The target is a DUF6922 domain-containing protein.

Target sequence: MKLPKFLKPLFWEYEFSKLGWPKDRETVILKILEHGDRNAILWLRQTEGDEGLREWITVREGRGLSPRTLRFWEVLLDLPHRKVTAWVKREQAGPWEQRLNPR

Starting nanobody (VHH), numbered sequentially along the chain: QVKLQESGGGLVQPGESLTLSCAVSVRTLSNYRLGWYRQAPGKQREMVASINSKGSIDYLDSVKGRFTVSRDNTKNTVKLQMNSLKPEDTAIYYCNAVIVRGRDYDDYWGQGTQVTVSS

This is the structural model for those sequences.
């Protein structure tokens, strides 16, 4: 299935006409979650469902999403606050602060 | 400007109860996710309880079974009933309200109320 034309601006680095759903599901979800406007978000929620999005974000441990985007989806999808807080702190801290190898 | 005002904190002995209340100055409270957070000296602020606009509730594991959050959308209040209080519950308790707007969210906090459980 081809993606709706209104999504085209989000996928500037791709040949949009060759993107498809669910073939490119991972790419499409990530782009909309981080960069989608209200209409893109509504389309994604209708197409994937809130439970599917909750699971997708949780399995990936929020990777690829900025701290403010993670908080937005926490509230909208009722994600576990503790998990989101850990993901946000990971993204705000430098790589050495995230290591489990203390000095 | 949304204003939150906590009340009901104080000094109690272990095993006693307190009820915290938060008055929220908004036209329509039902659209907000509401919550209680706490911060002890030298520790990070942590969520204690939340109740979303649909009434779904989440608790910090260490307070499950002892604390109960509730909301009254008519009186614009959120309450935290704290039973079986322990010294480790000693903290400043903050009321929080969050609302999603378009692609973003607004996040509001009260000034906090001190809860002290004597050791």
């Amino acid at each position: 299935m081809k993606l709706p034309k209104f999504l085209k601006p989000l996928f500037w680095e791709y040949e949009f006409s060759k993107l498809g759903w669910p073939k490119d599901r991972e790419t499409v979800i990530l782009k909309i979650l981080e960069h989608g406007d209200r209409n893109a978000i509504l389309w994604l929620r209708q197409t994937e469902g809130d439970e599917g999005l909750r699971e997708w974000i949780t399995v990936r441990e929020g990777r690829g999403l900025s701290p403010r985007t993670l908080r937005f989806w926490e509230v909208l999808l009722d994600l576990p606050h503790r998990k989101v807080t850990a993901w946000v702190k990971r993204e705000q801290a430098g790589p050495w602060e995230q290591r489990l190898n203390p000095r | 400007q949304v204003k939150l005002q906590e009340s009901g904190g104080g000094l109690v002995q272990p095993g006693e109860s307190l009820t915290l209340s938060c008055a929220v100055s908004v036209r329509t409270l039902s659209n907000y996710r509401l919550g209680w957070y706490r911060q002890a000296p030298g520790k990070q602020r942590e969520m204690v309880a939340s109740i979303n606009s649909k009434g779904s509730i989440d608790y910090l594991d260490s307070v499950k079974g002892r604390f109960t959050v509730s909301r009254d959308n008519t009186k614009n209040t959120v309450k935290l009933q704290m039973n079986s209080l322990k010294p480790e519950d000693t903290a400043i308790y903050y009321c929080n309200a969050v609302i999603v707007r378009g692609r973003d969210y607004d996040d509001y906090w009260g000034q906090g109320t001190q809860v002290t459980v004597s050791s």

Nothing here is measured experimentally; structures and binding effects are both computational predictions.

## Mutant 1: G102E/R103Y

Problem: What's the binding outcome of G102E/R103Y, in the binder's CDR3 loop?

Solution: A large predicted reduction. In the starting design, G102 grazes target R38 and F72, while R103 hydrogen-bonds to the backbone of target L33, E34 and G36. The mutant has no reliable pose. Losing those bonds may matter, as may losing glycine's flexibility. The starting design remains the incumbent, the best so far and the base for new swaps.

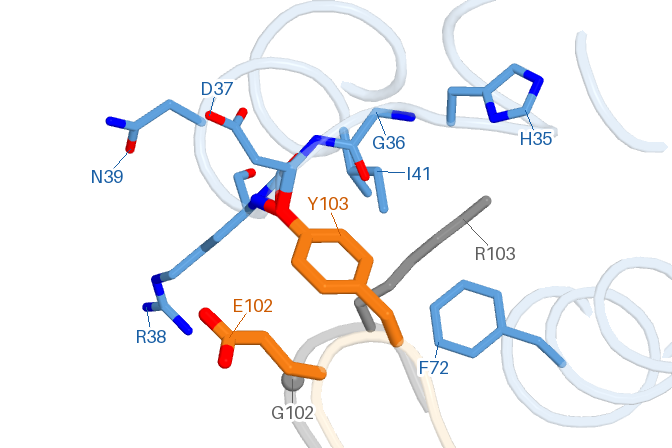
G102E/R103Y near target G36, D37, R38 and F72, with old side chains gray, new ones orange and target residues blue. The close-ups each come from a single predicted structure, whose polar contacts are dashed; the text follows the consensus of the predictions, so the two can differ.

## Mutant 2: V100L

Problem: Would you expect V100L, in CDR3, to destabilise the binder–target complex?

Solution: No, the complex is predicted to be stabilised. Valine and leucine both rest against target F72, V75 and L76. Since the partners are unchanged, the longer leucine probably fills this hydrophobic patch more snugly. V100L is carried forward.

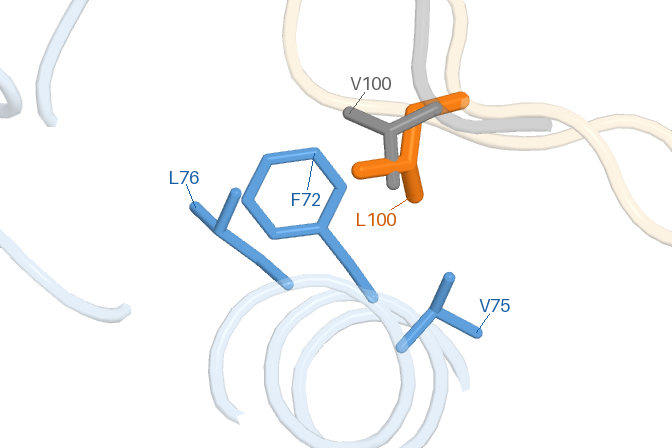
V100L beside target F72, V75 and L76.

## Mutant 3: K54F/R103L

Problem: Suppose K54F/R103L, in CDR2 and CDR3, were present. Would the nanobody become a poorer binder?

Solution: Yes, a far poorer one is predicted. Position 54 makes no lasting target contact before or after. L103 lies against target D37 and R38, but its side chain cannot reproduce arginine's hydrogen bonds, which seem important in this incumbent. Binder Y37 gains a hydrogen bond to target H81, yet the pair is discarded.

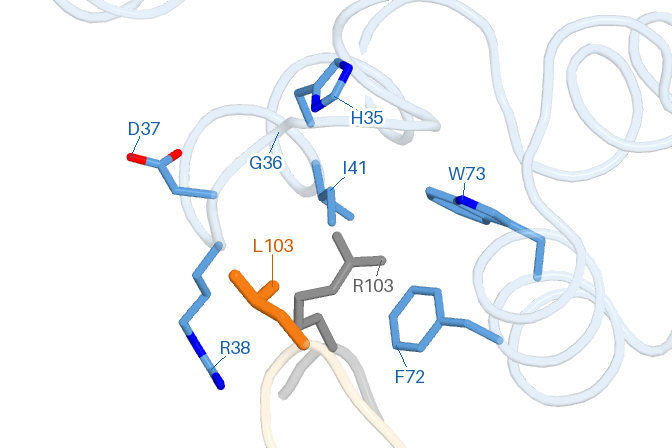
R103L with target G36, D37 and R38.

## Mutant 4: L100G/R103F

Problem: What does L100G/R103F, in CDR3, do to binding?

Solution: Predicted binding falls sharply, and the incumbent stays. Glycine removes the side chain that covers target F72, V75 and L76, while phenylalanine's ring cannot make arginine's bonds to the target backbone. Either loss could explain why no dependable pose emerges.

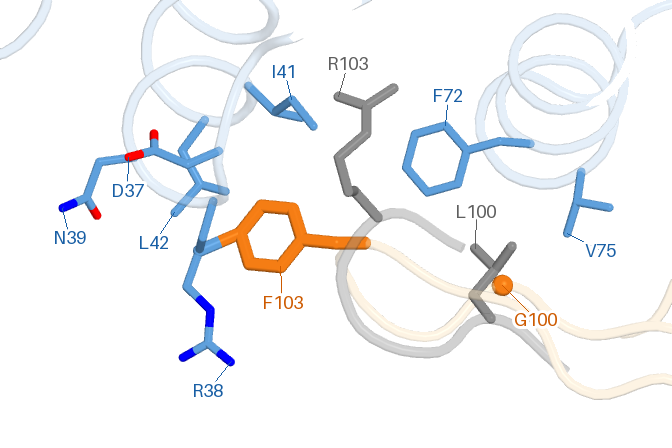
L100G/R103F near target D37, R38, F72 and V75.

## Mutant 5: R103H/Y105K

Problem: Would you expect the CDR3 swaps R103H/Y105K to destabilise the complex?

Solution: Yes, severe destabilisation is predicted. The incumbent's Y105 lies against target R68, R71 and F72, with a backbone hydrogen bond to R68. Lysine would bring positive charge toward those arginines, and histidine lacks R103's reach. Both explanations are tentative, as the mutant's pose is uncertain. Neither swap is kept.

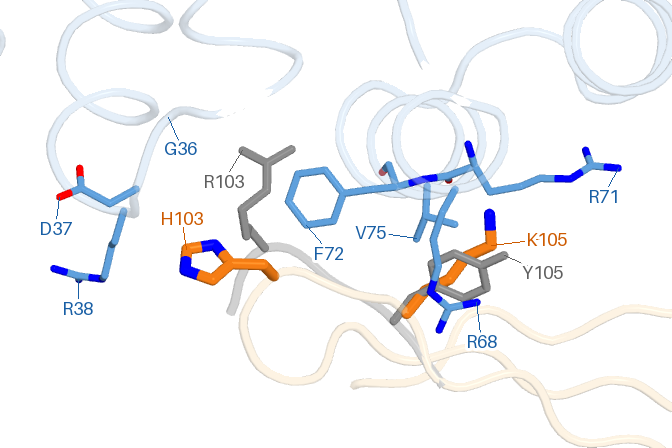
R103H/Y105K laid onto the incumbent's pose, with target G36, R68, R71 and F72.

## Mutant 6: N31P/K54F

Problem: Suppose CDR1 and CDR2 carried N31P/K54F. Would binding suffer?

Solution: No, it is predicted to be about as good as before. Neither position engages the target steadily in either design, which may be why such drastic changes of chemistry pass unnoticed. The incumbent stays.

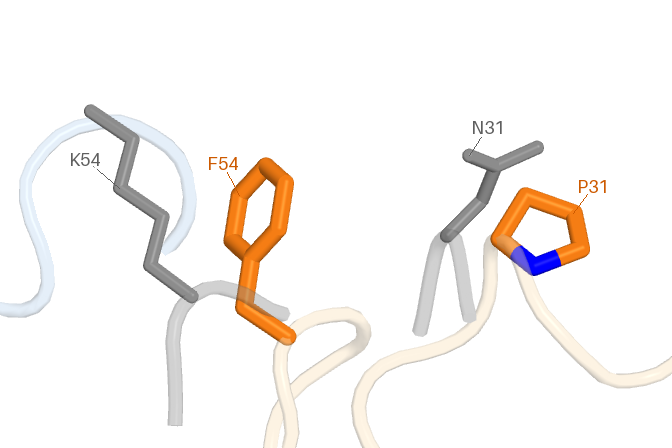
N31P/K54F, with no target residue close enough to draw.

## Mutant 7: K54F

Problem: What's the binding outcome of K54F alone?

Solution: No meaningful shift is predicted. Neither lysine nor phenylalanine finds a steady target partner from this CDR2 position in the current design, so the ring apparently has nothing to add. The swap is not adopted.

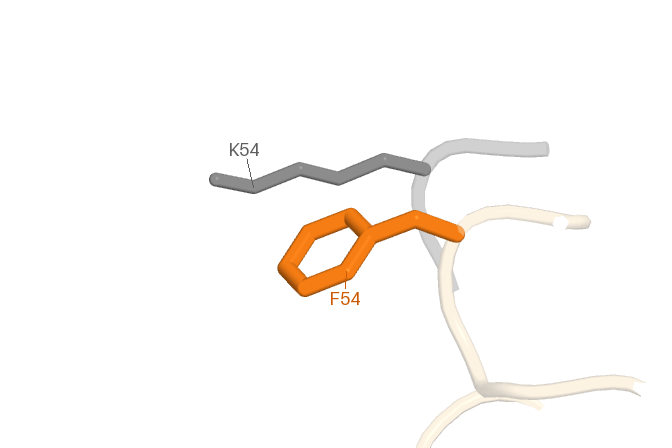
K54F, with no target residue within drawing range.

## Mutant 8: K54F/I57L

Problem: Would you expect K54F/I57L, both in CDR2, to destabilise the complex?

Solution: No, its computed stability stays about the same. I57L exchanges one hydrophobic isomer for another, and neither swapped position holds a target contact before or after. The incumbent is unchanged.

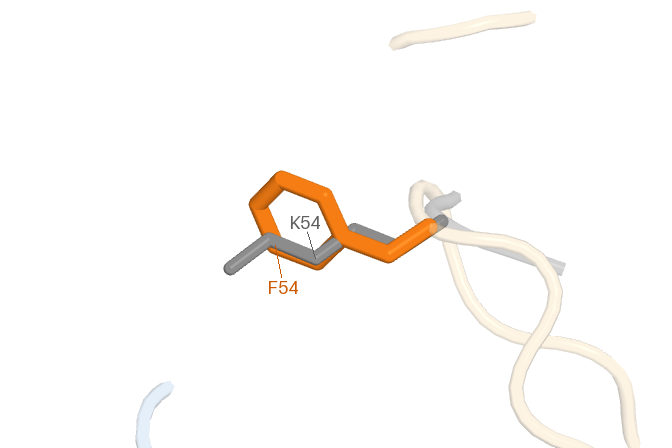
The K54F swap of this pair, with no target residue near enough to show.

## Mutant 9: L100F/Y105P

Problem: Suppose CDR3 carried L100F/Y105P. Would this be a poorer binder?

Solution: Yes, far poorer in the prediction, with no trustworthy pose. Proline removes the ring that meets target R68, R71 and F72, and constrains a stretch of backbone that bonds to R68. Phenylalanine may also crowd the patch where L100 fits. We cannot apportion the blame, and both swaps are dropped.

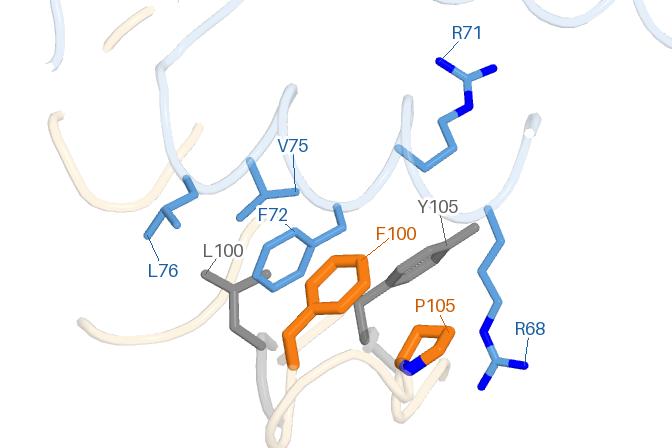
L100F/Y105P with target R68, R71, F72, V75 and L76.

## Mutant 10: L100F/R103T

Problem: How does binding respond to L100F/R103T, in CDR3?

Solution: With a large predicted reduction, so the incumbent stands. The binder adopts a different pose. F100 meets target E55 and T58 instead of the hydrophobic patch. T103 leaves the target's L33–G36 stretch for R54 and D78, hydrogen-bonding to the D78 backbone. These new contacts appear to be poor substitutes for the old.

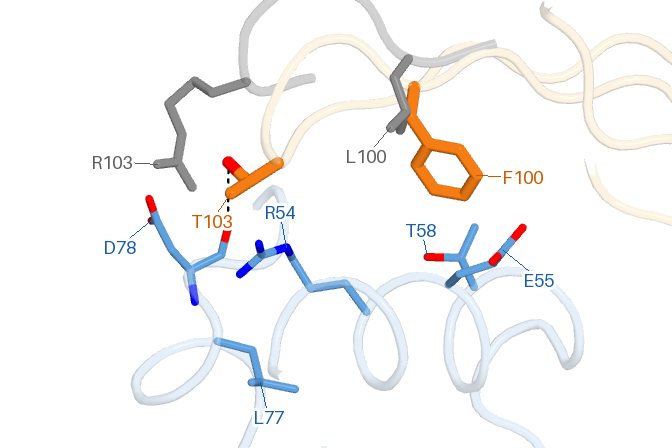
L100F/R103T near target R54, E55, T58 and D78, with the old binder laid onto the new pose.

## Mutant 11: N52K/R103Y

Problem: Would you expect N52K/R103Y, in CDR2 and CDR3, to destabilise the complex?

Solution: Yes, the modelled complex is far less stable. N52 only brushes target D78. A lysine could in principle pair with that acid, but no convincing pose supports this. Tyrosine probably cannot mimic R103's bonds to the target backbone, though its effect is not isolated. The incumbent holds.

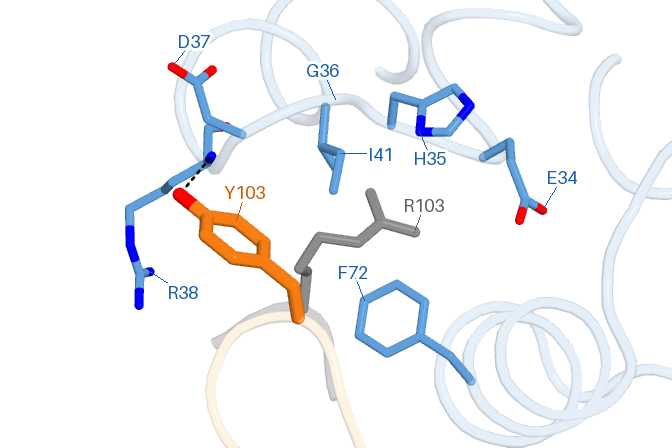
R103Y with target E34, H35, G36 and D37.

## Mutant 12: R103L

Problem: Suppose R103L were the only swap. Would the nanobody bind less well?

Solution: Yes, it is predicted to bind far less well. R103 rests on target H35 and bonds to the backbone of L33, E34 and G36, whereas leucine merely leans on D37. This one CDR3 swap is enough for a large loss, suggesting that the present incumbent depends on arginine's hydrogen bonds. R103 stays.

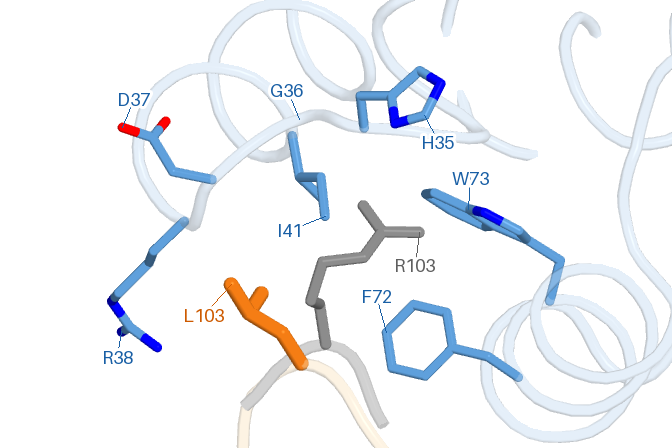
R103L beside target H35, G36 and D37.

## Mutant 13: G102Q/R103L

Problem: What's the binding outcome of G102Q/R103L, in CDR3?

Solution: A large computed reduction. Glutamine, like glycine, only skims target F72, and L103 again trades the backbone bonds for contact with target D37. Binder Y59 gains a backbone hydrogen bond to target R82, apparently too little to compensate. The pair is set aside.

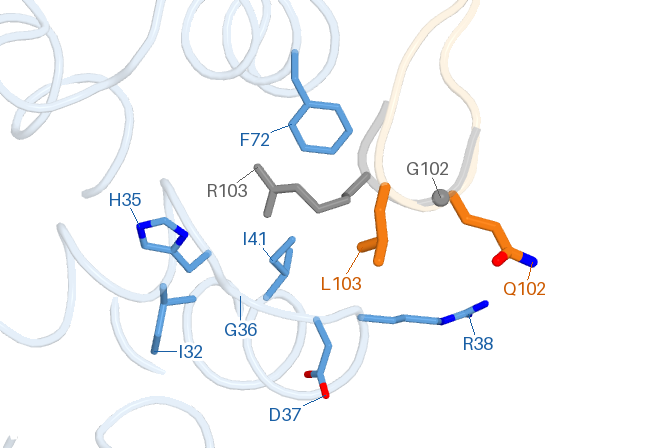
G102Q/R103L near target H35, G36, D37 and F72.

## Mutant 14: S56R

Problem: Would you expect S56R, in CDR2, to destabilise the complex?

Solution: No, predicted stability is about the same. Serine hardly reaches target D78, while arginine lies against it and forms a salt bridge. Meanwhile, binder D104 loses its packing against target R68. Gain and loss may cancel, or an exposed salt bridge may simply be worth little. The incumbent remains.

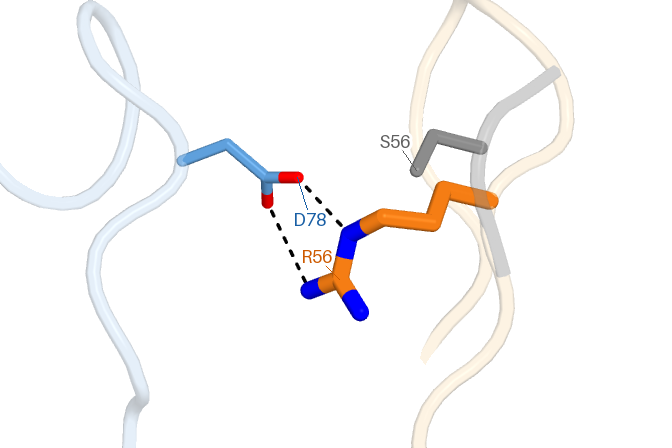
S56R beside target D78.

## Mutant 15: R103D/Y105W

Problem: Suppose R103D/Y105W were present in CDR3. Would the binder be poorer?

Solution: Yes, it is predicted to be much poorer, and it cannot be placed reliably. Aspartate reverses R103's charge and cannot donate its hydrogen bonds. Tryptophan remains aromatic but may be too bulky for tyrosine's place against target R68, R71 and F72. Neither swap goes forward.

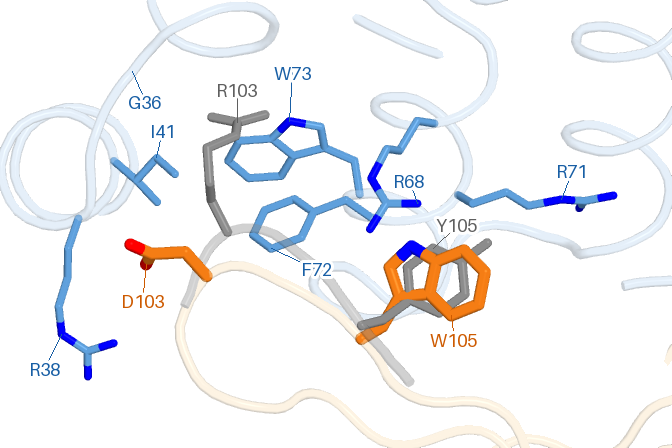
R103D/Y105W with target G36, R38, R68, R71 and F72.

## Mutant 16: Y105N

Problem: What happens to binding with Y105N alone?

Solution: A steep drop is predicted, with no credible pose. Asparagine keeps an ordinary backbone but lacks the broad ring that lies against target R68, R71 and F72. Aromatic rings pair well with both arginine and phenylalanine, so this CDR3 side chain probably anchors the interface. The incumbent keeps Y105.

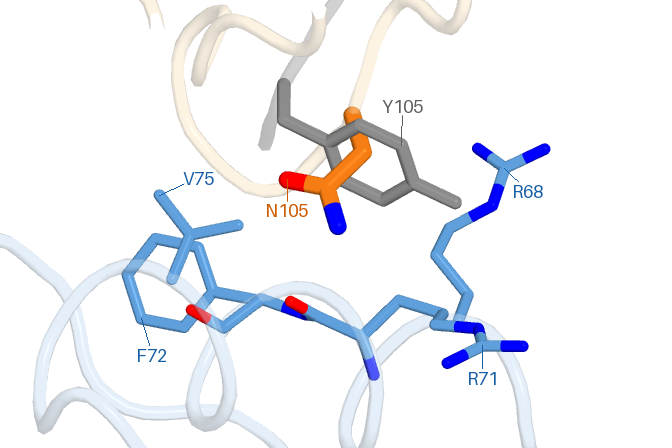
Y105N beside target R68, R71 and F72.

## Mutant 17: R33K/D104Y

Problem: Would you expect R33K/D104Y, in CDR1 and CDR3, to destabilise the complex?

Solution: Yes, destabilisation is predicted. The incumbent has salt bridges from R33 to target E74 and from D104 to target R68. K33, though still positive, scarcely reaches E74, and Y104 only grazes target F72. Binder Y105 also loses its packing on F72, while R103 gains contact with target I41. The lost bridges are a plausible cause, and the pair is rejected.

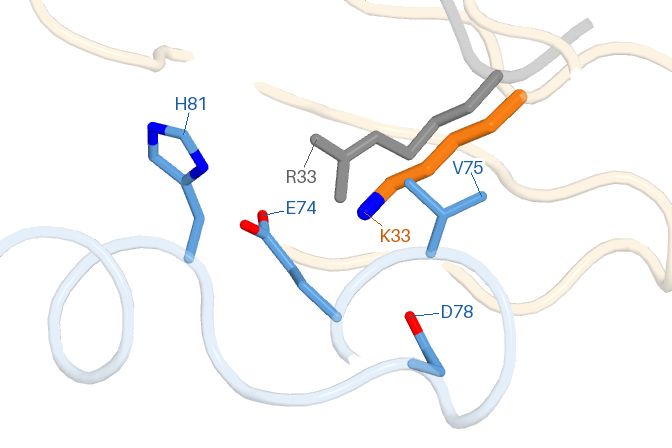
R33K near target E74, V75, D78 and H81.

## Mutant 18: L29N/S56T

Problem: Suppose CDR1 and CDR2 carried L29N/S56T. Would the nanobody become a poorer binder?

Solution: No, a better one is predicted. Position 29 has no steady target contact either way, but T56 nestles against target D78 and hydrogen-bonds to it, where serine only brushes it.

Elsewhere, binder K54 gains a hydrogen bond to the target's L76 backbone, and binder Y37 gains one to target H81. Against that, binder R33 nears the like-charged target R71, binder Q44 loses its bond to target K89, and binder D104 loses packing on target R68. CDR2 seems to settle closer to the target, although neither swap can take sole credit. Both join the incumbent.

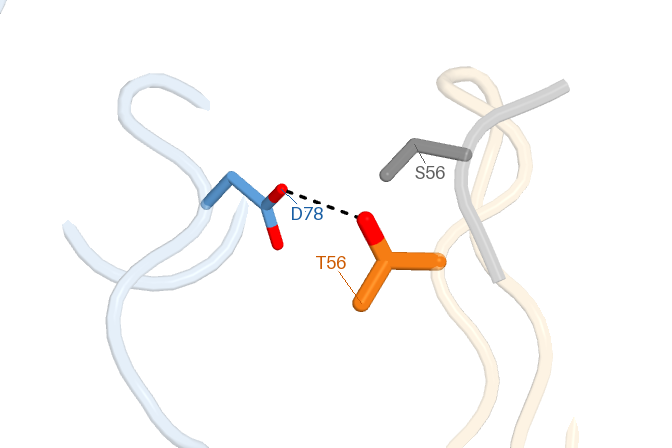
S56T beside target D78.

## Mutant 19: K54F/R103L

Problem: What's the binding outcome of K54F/R103L on this incumbent?

Solution: A predicted improvement, and both swaps are kept. In CDR2, K54 touches target D78 and bonds to the L76 backbone, whereas F54 spreads across target L76, L77 and D78. In CDR3, position 103 gives up its backbone bonds and its contact with target I41 to rest on D37 and R38. Binder T56 loses its packing on D78 but keeps the hydrogen bond.

The same pair fares far worse in mutant 3, and the backgrounds differ only by L29N/S56T. Phenylalanine now has a largely hydrophobic surface within reach, which may outweigh the loss of arginine's bonds. That remains an inference, since neither swap is tested alone here.

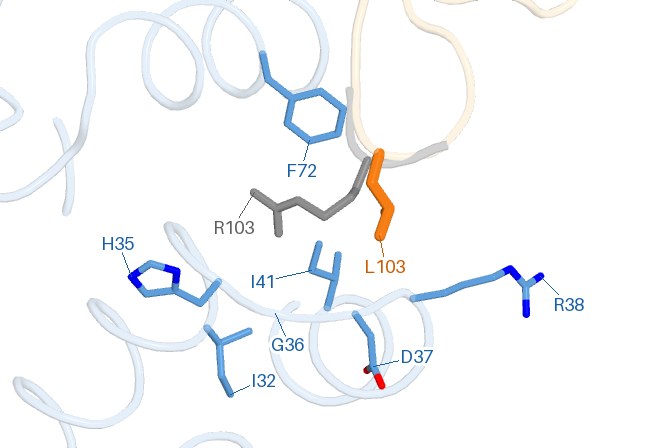
R103L with target G36, D37, R38 and I41.

## The resulting design

The best design overall is mutant 19, which carries L29N/K54F/S56T/V100L/R103L and is predicted to bind far better than the start, with a confidently modelled interface.

Final sequence: QVKLQESGGGLVQPGESLTLSCAVSVRTNSNYRLGWYRQAPGKQREMVASINSFGTIDYLDSVKGRFTVSRDNTKNTVKLQMNSLKPEDTAIYYCNAVILRGLDYDDYWGQGTQVTVSS

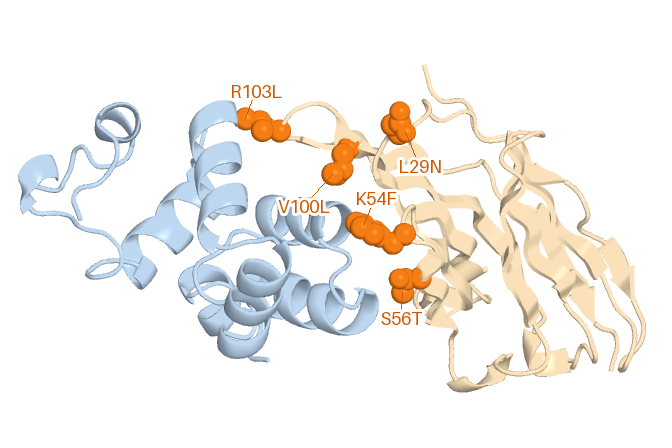
The whole final complex, with the target pale blue, the binder pale orange and the side chains that differ from the start as orange spheres.

## What this target wants

The predictions favor a CDR3 that covers the surface around target F72. Leucine at binder position 100 suits F72, V75 and L76 better than valine does, and tyrosine at 105 suits R68, R71 and F72. Nearby, the favored designs keep complementary charges, with binder D104 facing target R68 and binder R33 facing target E74.

In CDR2, they favor small hydrogen-bonding side chains, N52 and T56, around target D78, together with an aromatic F54 when it can reach target L76 and L77. Binder D58 and Y59 engage target R82, and framework residues Y37 and M47 meet target H81, though no swap tests these positions.

The predictions argue against removing the ring at binder position 105 or giving up the R33 and D104 salt bridges together. Glycine and phenylalanine at 100 also fare badly, but are only tried alongside other swaps. Position 103 depends on context: every mutant that replaces its arginine without L29N/S56T is far worse, while leucine is accommodated alongside those swaps and K54F. The predictions therefore favor keeping arginine's bonds to the target backbone until the binder has a firmer hold elsewhere.